The target is a SpoVT-AbrB domain-containing protein from Thalassobacillus.

Target sequence: MELEKYRSRQLPKHPVIYMPVKWCRVFGINIGEEVDITCDKRNIFIERANPDSIYNKRYVTEKNAINIPKEIKEELGIEPYQLYSLYIDKKNERFIISLGHLEEPVFN

Starting minibinder sequence: SKKYSKEEEREMLAEVKKYAESALERYERKKREAEEKGDKERVEKFEKFKEALMERYLEFLRRRQ

The two are predicted to dock like this:
């Protein structure tokens, strides 16, 4: 109930994550500022940067996108055109990118 | 500028240390898996990821002294 599925897509050949402008505004994520990017087995988490953290950080591009850190691409085995779903995690004020499923994510 | 209590500072240091140790362990595991497959390129990649993370962690510690 706390997660809202926003979209399901294929990553482009050069993988970037496009974030919805509406929810970037709500979460205080701004073009030209950094976000913190972390991952688990199948998910990428994107949230407003904490300057006191040592998480991977990427700047938000002019198109409200971030480049996926190489560490995360290699750890998760991300491939060109990989299917993903983007979820809005309102409670934690972050985006969740679920990888490797049909267009319907399974959090198991 | 931003002030933390001694307890808050100690907790932040512990959390950052735990994160760094966990990430180093995950990268080491991935490096070992790549070694078993003979994938020298991935071995080098994960070694560099470990080095970069350690540098960030050491810099974080220096800023707290």
């Amino acid at each position: 109930m706390e997660l809202e599925k926003y979209r399901s897509r294929q990553l482009p050949k050069h993988p970037v994550i496009y974030m919805p402008v509406k929810w970037c505004r709500v979460f205080g994520i701004n073009i030209g500022e950094e976000v913190d990017i972390t991952c688990d087995k199948r998910n990428i988490f994107i949230e407003r940067a904490n300057p006191d953290s040592i998480y991977n950080k990427r700047y938000v591009t002019e198109k409200n996108a971030i480049n996926i850190p190489k560490e995360i691409k290699e750890e998760l085995g991300i491939e060109p055109y990989q299917l993903y779903s983007l979820y809005i995690d309102k409670k934690n004020e972050r985006f969740i990118i679920s990888l490797g499923h049909l267009e319907e994510p399974v959090f198991n | 500028s931003k002030k933390y209590s001694k307890e808050e500072e100690r907790e932040m240091l512990a959390e950052v240390k735990k994160y760094a140790e966990s990430a180093l362990e995950r990268y080491e595991r991935k490096k070992r898996e790549a070694e078993e497959k003979g994938d020298k390129e991935r071995v080098e990649k994960f070694e560099k990821f470990k080095e970069a993370l350690m540098e960030r962690y050491l810099e974080f510690l220096r800023r707290r002294q």

All structures and binding outcomes here are computed predictions rather than measurements.

## Trial 1: S1G, R42L and R56K

Problem: The binder's S1 sits in a loop with no lasting target contact. On its helix 2, R42 forms a salt bridge and a backbone hydrogen bond with target E74, while R56 hydrogen-bonds to the backbone of target I54. What do S1G, R42L and R56K do together?

Solution: The modelled interaction gets stronger, and this design becomes the running best. G1 stays free, L42 only grazes E74, and K56 keeps the backbone bond while packing against I54. Elsewhere, binder Y19 reaches target T38, binder R26 and K30 bond to the backbones of target C39 and E75 respectively, and binder Y27 leaves target E71. The gain may come from helix 1 settling differently, but no single edit can be credited.

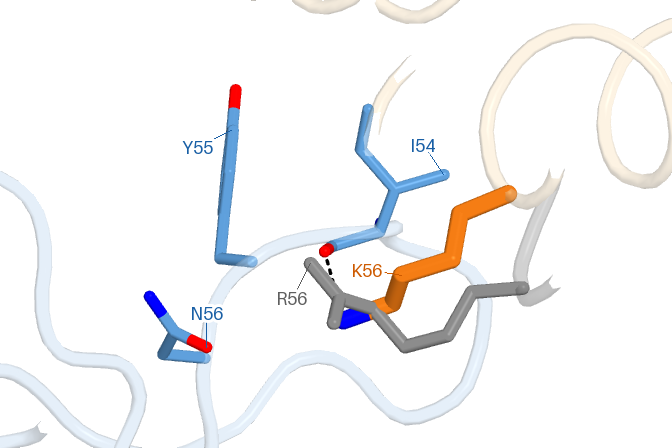
R56K beside target I54, Y55 and N56, with the old side chain gray, the new one orange and target residues blue. Only one of the repeated predictions is pictured each time, with dashes for its possible hydrogen bonds; only those that persist from model to model count as bonds in the text.

## Trial 2: Y19Q and R26K

Problem: On binder helix 1, Y19 lies against target T38 and Y55. Binder R26 forms a salt bridge with target E75, touches D40 and bonds to the C39 backbone. How does the design fare with Y19Q and R26K?

Solution: It ranks far lower than the running best, with no reliable placement on the target. Glutamine lacks the aromatic surface, and lysine keeps arginine's charge but not its reach or hydrogen-bonding geometry. Either loss could be responsible.

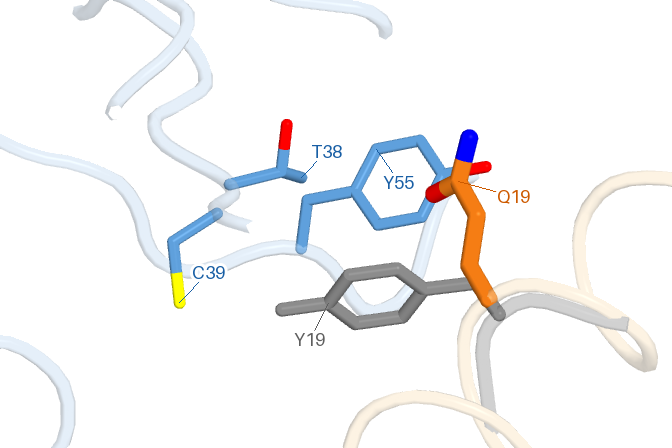
Y19Q, laid onto the earlier design's pose, near target T38, C39 and Y55.

## Trial 3: V16I, L42P and F60Q

Problem: Binder V16 on helix 1 and F60 on helix 2 both rest against target I54, while binder L42 brushes target E74. What follows from V16I, L42P and F60Q?

Solution: This variant is expected to be a much weaker binder, and its bound position is uncertain. Proline may disrupt helix 2, isoleucine may crowd I54, and glutamine offers it less hydrophobic cover. The trial cannot separate these effects.

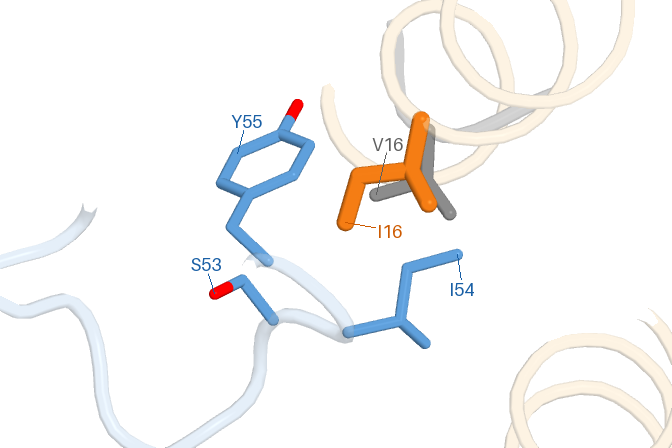
V16I, superposed on the earlier design's pose, with target S53, I54 and Y55.

## Trial 4: F49R

Problem: F49, on binder helix 2, lies across K70, E71 and E74 of a target helix. How does F49R compare with the running best?

Solution: The modelled interaction gets much weaker, and no dependable complex emerges. Although arginine could pair with the glutamates, the site probably favors a flat ring over the nonpolar stems of these charged side chains.

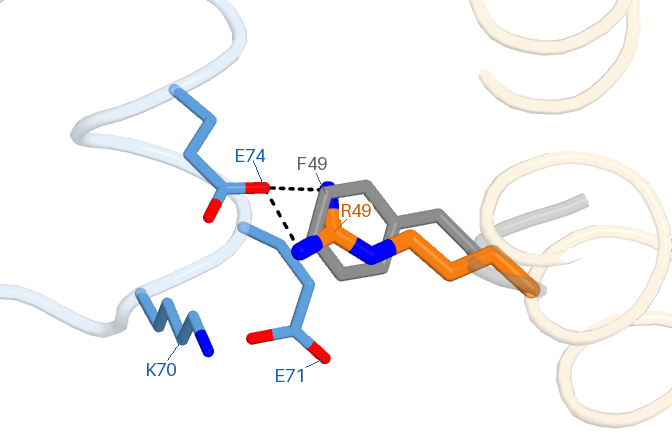
F49R facing target K70, E71 and E74.

## Trial 5: L42I

Problem: L42, on binder helix 2, makes only glancing contact with target E74. Does L42I change anything?

Solution: The design ranks far lower and cannot be placed with confidence. So slight a contact does not explain this. One possibility is that isoleucine, branched near the backbone, suits this stretch of helix less well than leucine or arginine.

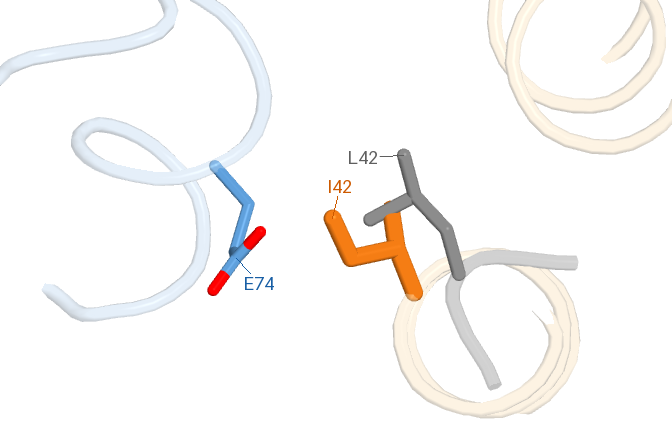
L42I, laid onto the earlier design's pose, next to target E74.

## Trial 6: K56H

Problem: K56, on binder helix 2, leans on target I54 and hydrogen-bonds to its backbone. What is the effect of K56H?

Solution: Much weaker binding is predicted, with no settled arrangement of the two chains. Histidine is shorter and stiffer than lysine or arginine, so it may fail to reach the backbone of this target loop.

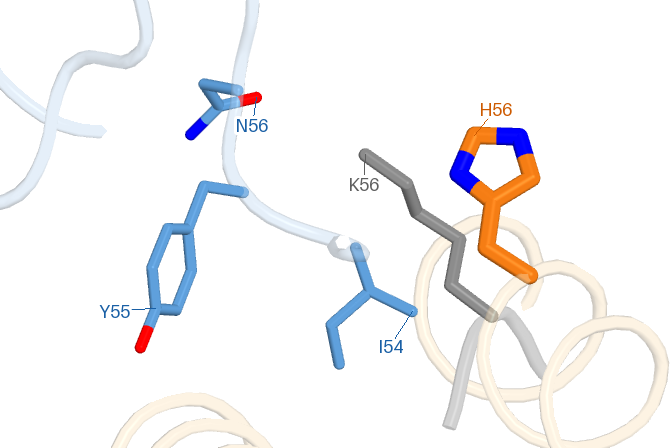
K56H alongside target I54, Y55 and N56.

## Trial 7: F49M

Problem: The ring of binder F49 covers target K70, E71 and E74. What happens with F49M, which puts a flexible hydrophobic chain there?

Solution: The variant ranks far below the running best. M49 still meets E71 and E74 but misses K70, and binder K30 loses its packing and backbone bond with target E75. Taken with F49R, this suggests that the ring's breadth and shape matter as well as its hydrophobicity.

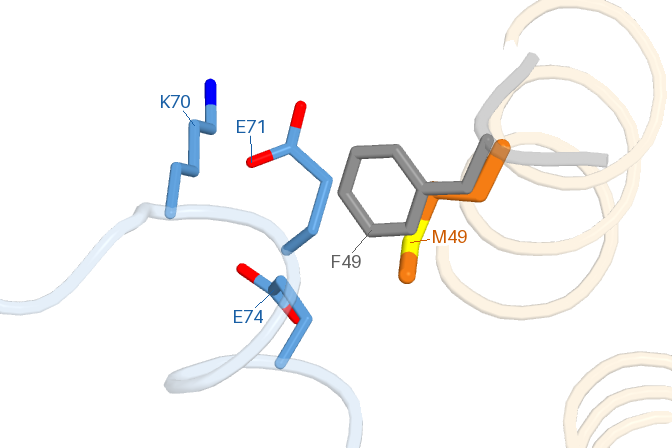
F49M with target K70, E71 and E74.

## Trial 8: M12E and Y27K

Problem: On binder helix 1, M12 touches target D52 and Y27 touches target E75. How do the charged replacements M12E and Y27K fare?

Solution: The modelled interaction is about unchanged, and neither edit is carried forward. E12 hydrogen-bonds to target N50, and K27 forms salt bridges with target E71 and E75. However, binder Y4, K30 and K56 lose their hydrogen bonds to target D52, E75 and I54 respectively. The gains and losses plausibly cancel.

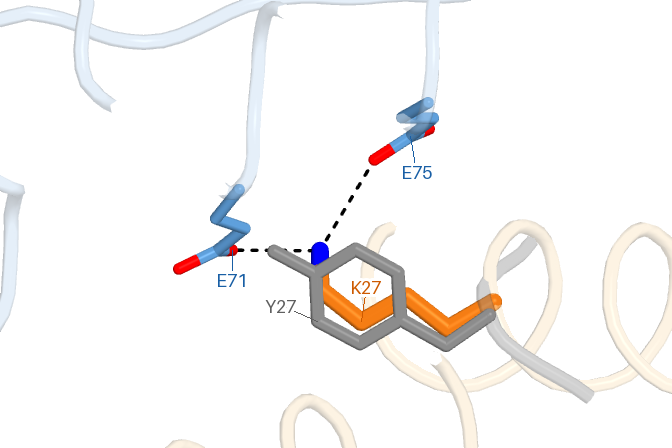
Y27K near target E71 and E75.

## Trial 9: F46Y

Problem: F46, on binder helix 2, sits against target E74 and E75. What does the added hydroxyl of F46Y do?

Solution: The result is expected to be a far weaker binder, and its contacts cannot be reliably assigned. The hydroxyl may lack room, or may be buried without a hydrogen-bonding partner.

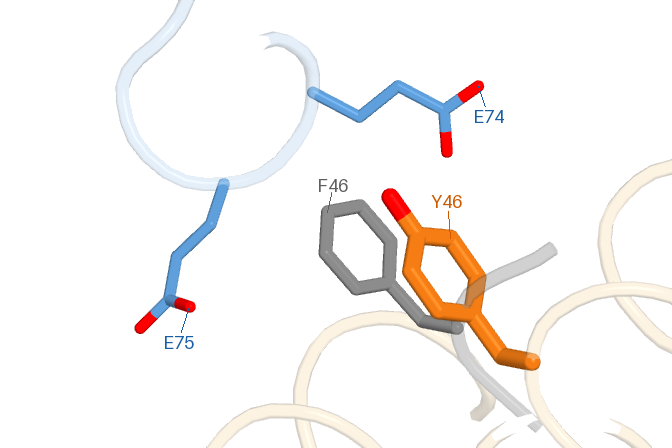
F46Y beside target E74 and E75.

## Trial 10: V16A

Problem: V16, on binder helix 1, presses against target I54. How does the design respond to the smaller side chain of V16A?

Solution: It ranks higher and becomes the running best. A16 still touches I54. Binder E15 now meets target Y55, binder K56 bonds to target N56, and binder F60 reaches target S53. In exchange, binder Y19 leaves target T38, and binder R26 and R64 lose backbone bonds to target C39 and D52. Alanine probably lets the target loop nestle closer, and it also favors a helix.

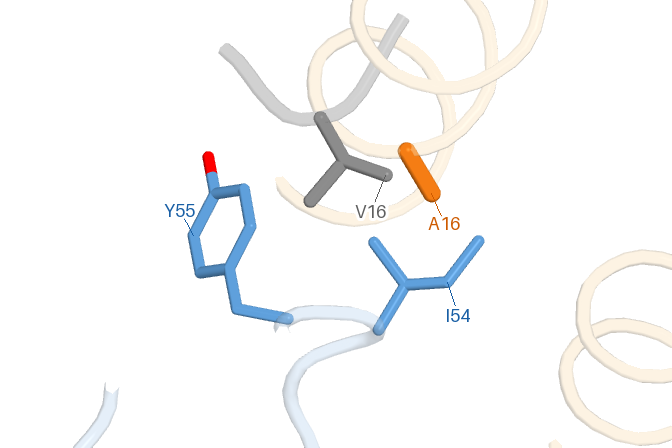
V16A next to target I54 and Y55.

## Trial 11: Y19F and F49N

Problem: Binder Y19 now rests on target I54 and Y55, and binder F49 spans target K70, E71 and E74. What comes of combining Y19F and F49N?

Solution: The modelled interaction weakens greatly, leaving no trustworthy pose. Given the earlier edits at position 49, the small, polar asparagine is the likelier cause, though the missing hydroxyl at 19 may contribute.

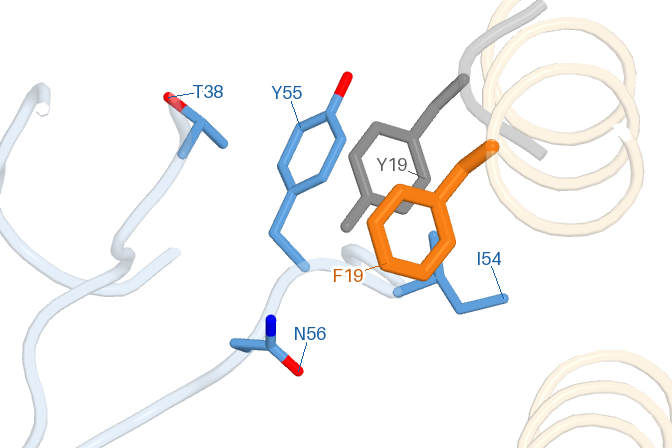
Y19F among target T38, I54, Y55 and N56.

## Trial 12: M12N, Y19H and F49N

Problem: Binder M12 skims target D52, binder Y19 contacts target I54 and Y55, and binder F49 covers target K70, E71 and E74. Where do M12N, Y19H and F49N leave the design?

Solution: It ranks far lower, with no well-defined binding position. Replacing large rings with smaller, more polar groups probably thins the packing on both the target's loop and its helix. Because F49N is present again, little can be concluded about the other edits.

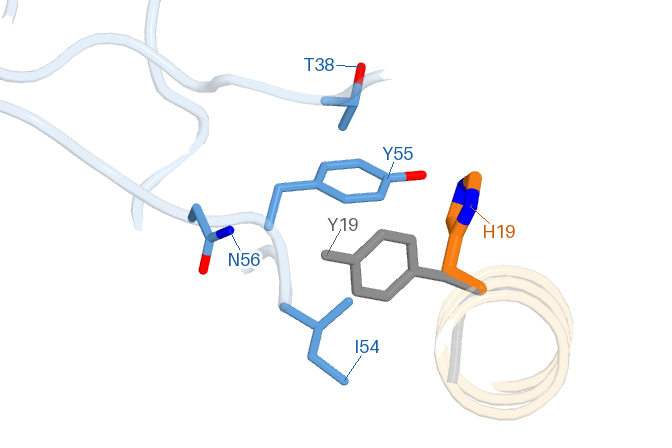
Y19H, superposed on the earlier design's pose, with target T38, I54, Y55 and N56.

## Trial 13: A20V and F60W

Problem: A20, on binder helix 1, has no consistent target contact, while F60, on helix 2, lies against target S53 and I54. What happens when A20V and F60W enlarge both?

Solution: This design is expected to be a stronger binder and takes over as the running best. W60 keeps the packing and adds a hydrogen bond to the backbone of target D52. V20 just reaches I54, and binder Y57 loses contact with it. Tryptophan's ring NH, a donor that phenylalanine lacks, is a plausible source of the gain, but neither edit is tested alone.

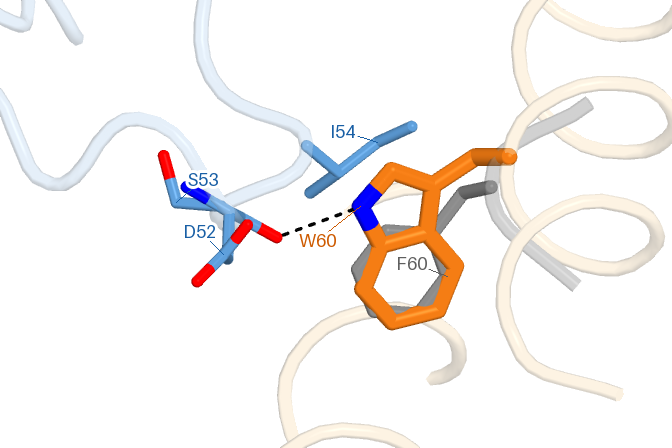
F60W beside target D52, S53 and I54.

## Trial 14: E15R and K56I

Problem: E15, on binder helix 1, touches and hydrogen-bonds to target Y55. Binder K56 lies along target I54 and bonds to its backbone. How do E15R and K56I fare?

Solution: Predicted binding is far weaker, and the complex is poorly defined. Isoleucine's side chain cannot donate a hydrogen bond, and reversing the charge at 15 may disturb the Y55 contact. Either or both could account for the drop.

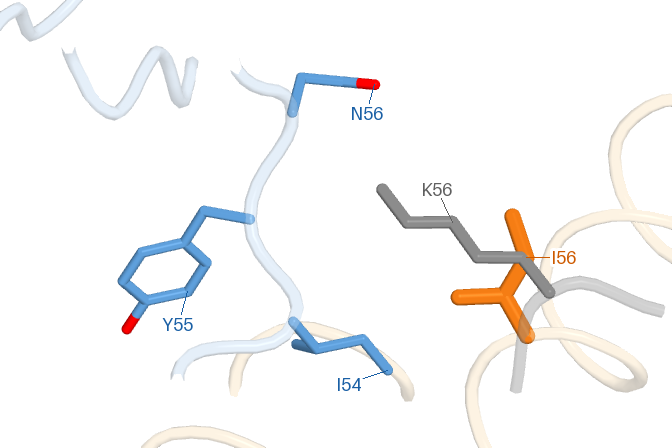
K56I near target I54, Y55 and N56.

## Trial 15: R26M

Problem: R26, on binder helix 1, both packs against target E75 and forms a salt bridge with it. What does the uncharged replacement R26M do?

Solution: The modelled interaction gets much weaker. M26 still touches E75, but the salt bridge is gone. Binder F46 also leaves E75, and binder M12 leaves target D52. The positive charge appears to help seat the binder in a way that packing alone does not.

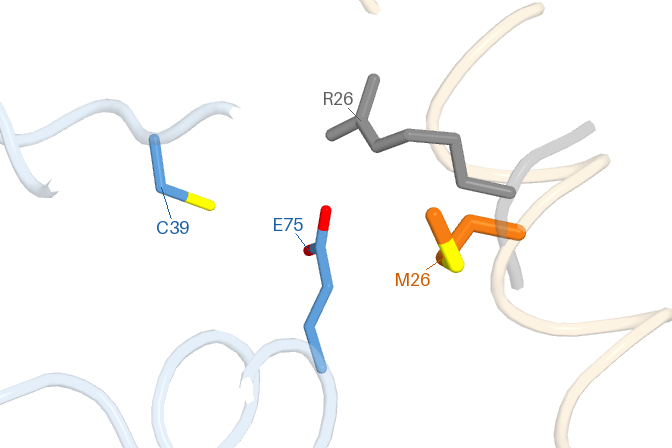
R26M with target C39 and E75.

## Trial 16: K56R

Problem: Binder K56 contacts target I54 through packing and a backbone hydrogen bond. What follows when K56R restores the starting residue?

Solution: The variant ranks about level with the running best, so K56 stays. R56 keeps the backbone bond and trades the packing for a hydrogen bond to target N56. Either long, positive donor seems to serve, which suggests that R56K is not the main source of the gain in trial 1.

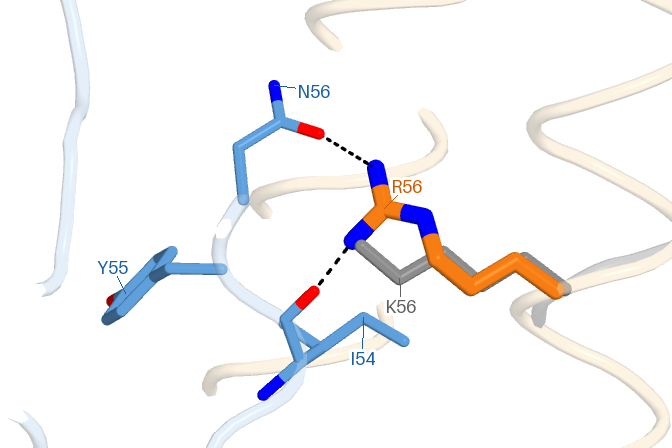
K56R alongside target I54, Y55 and N56.

## Trial 17: Y4H and Y19Q

Problem: Y4, in the binder's opening loop, touches and hydrogen-bonds to target D52, while binder Y19 lies on target I54 and Y55. What is the effect of Y4H with Y19Q?

Solution: A much weaker binder is expected. H4 keeps the hydrogen bond but loses the packing, and Q19 retains Y55 but not I54. Lost tyrosine surface is the likely reason, though each edit's share is unknown.

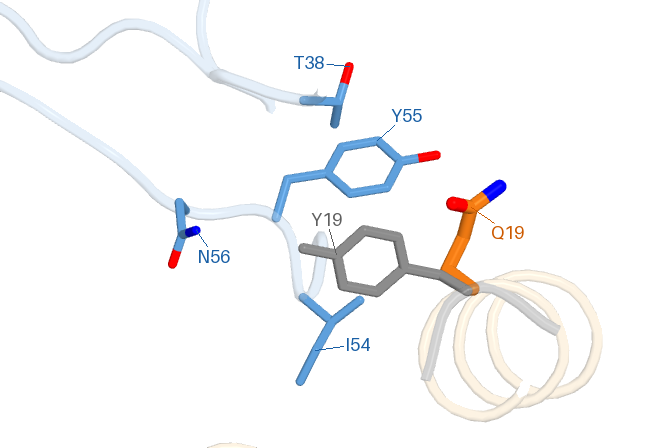
Y19Q among target T38, I54, Y55 and N56.

## What the target wants

The overall best is the design from trial 13, carrying S1G, V16A, A20V, R42L, R56K and F60W. It ranks far higher than the start, and its interface is confidently predicted.

Final sequence: GKKYSKEEEREMLAEAKKYVESALERYERKKREAEEKGDKELVEKFEKFKEALMEKYLEWLRRRQ

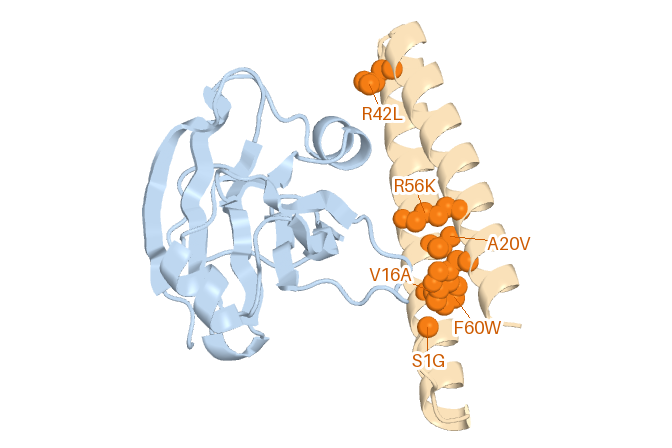
The whole final complex, with the target pale blue, the binder pale orange and side chains that differ from the start as orange spheres.

The predictions favor a binder that engages both the target's D52 to Y55 loop and its K70 to E75 helix. At the loop, they favor a small residue at binder position 16 and a long, positive hydrogen-bond donor at 56. Binder Y4, Y19 and W60 supply aromatic packing and E15 bonds to target Y55, although these positions are only tested in combined edits.

At the target helix, they favor phenylalanine at binder positions 46 and 49, and arginine at 26 to pair with target E75. Binder K30 and K45 add contacts to this acidic surface.

They disfavor replacing the ring at binder position 49, adding a hydroxyl at 46, removing the charge at 26, or placing histidine at 56 or isoleucine at 42. Extra salt bridges bring no predicted gain when existing hydrogen bonds are lost alongside them.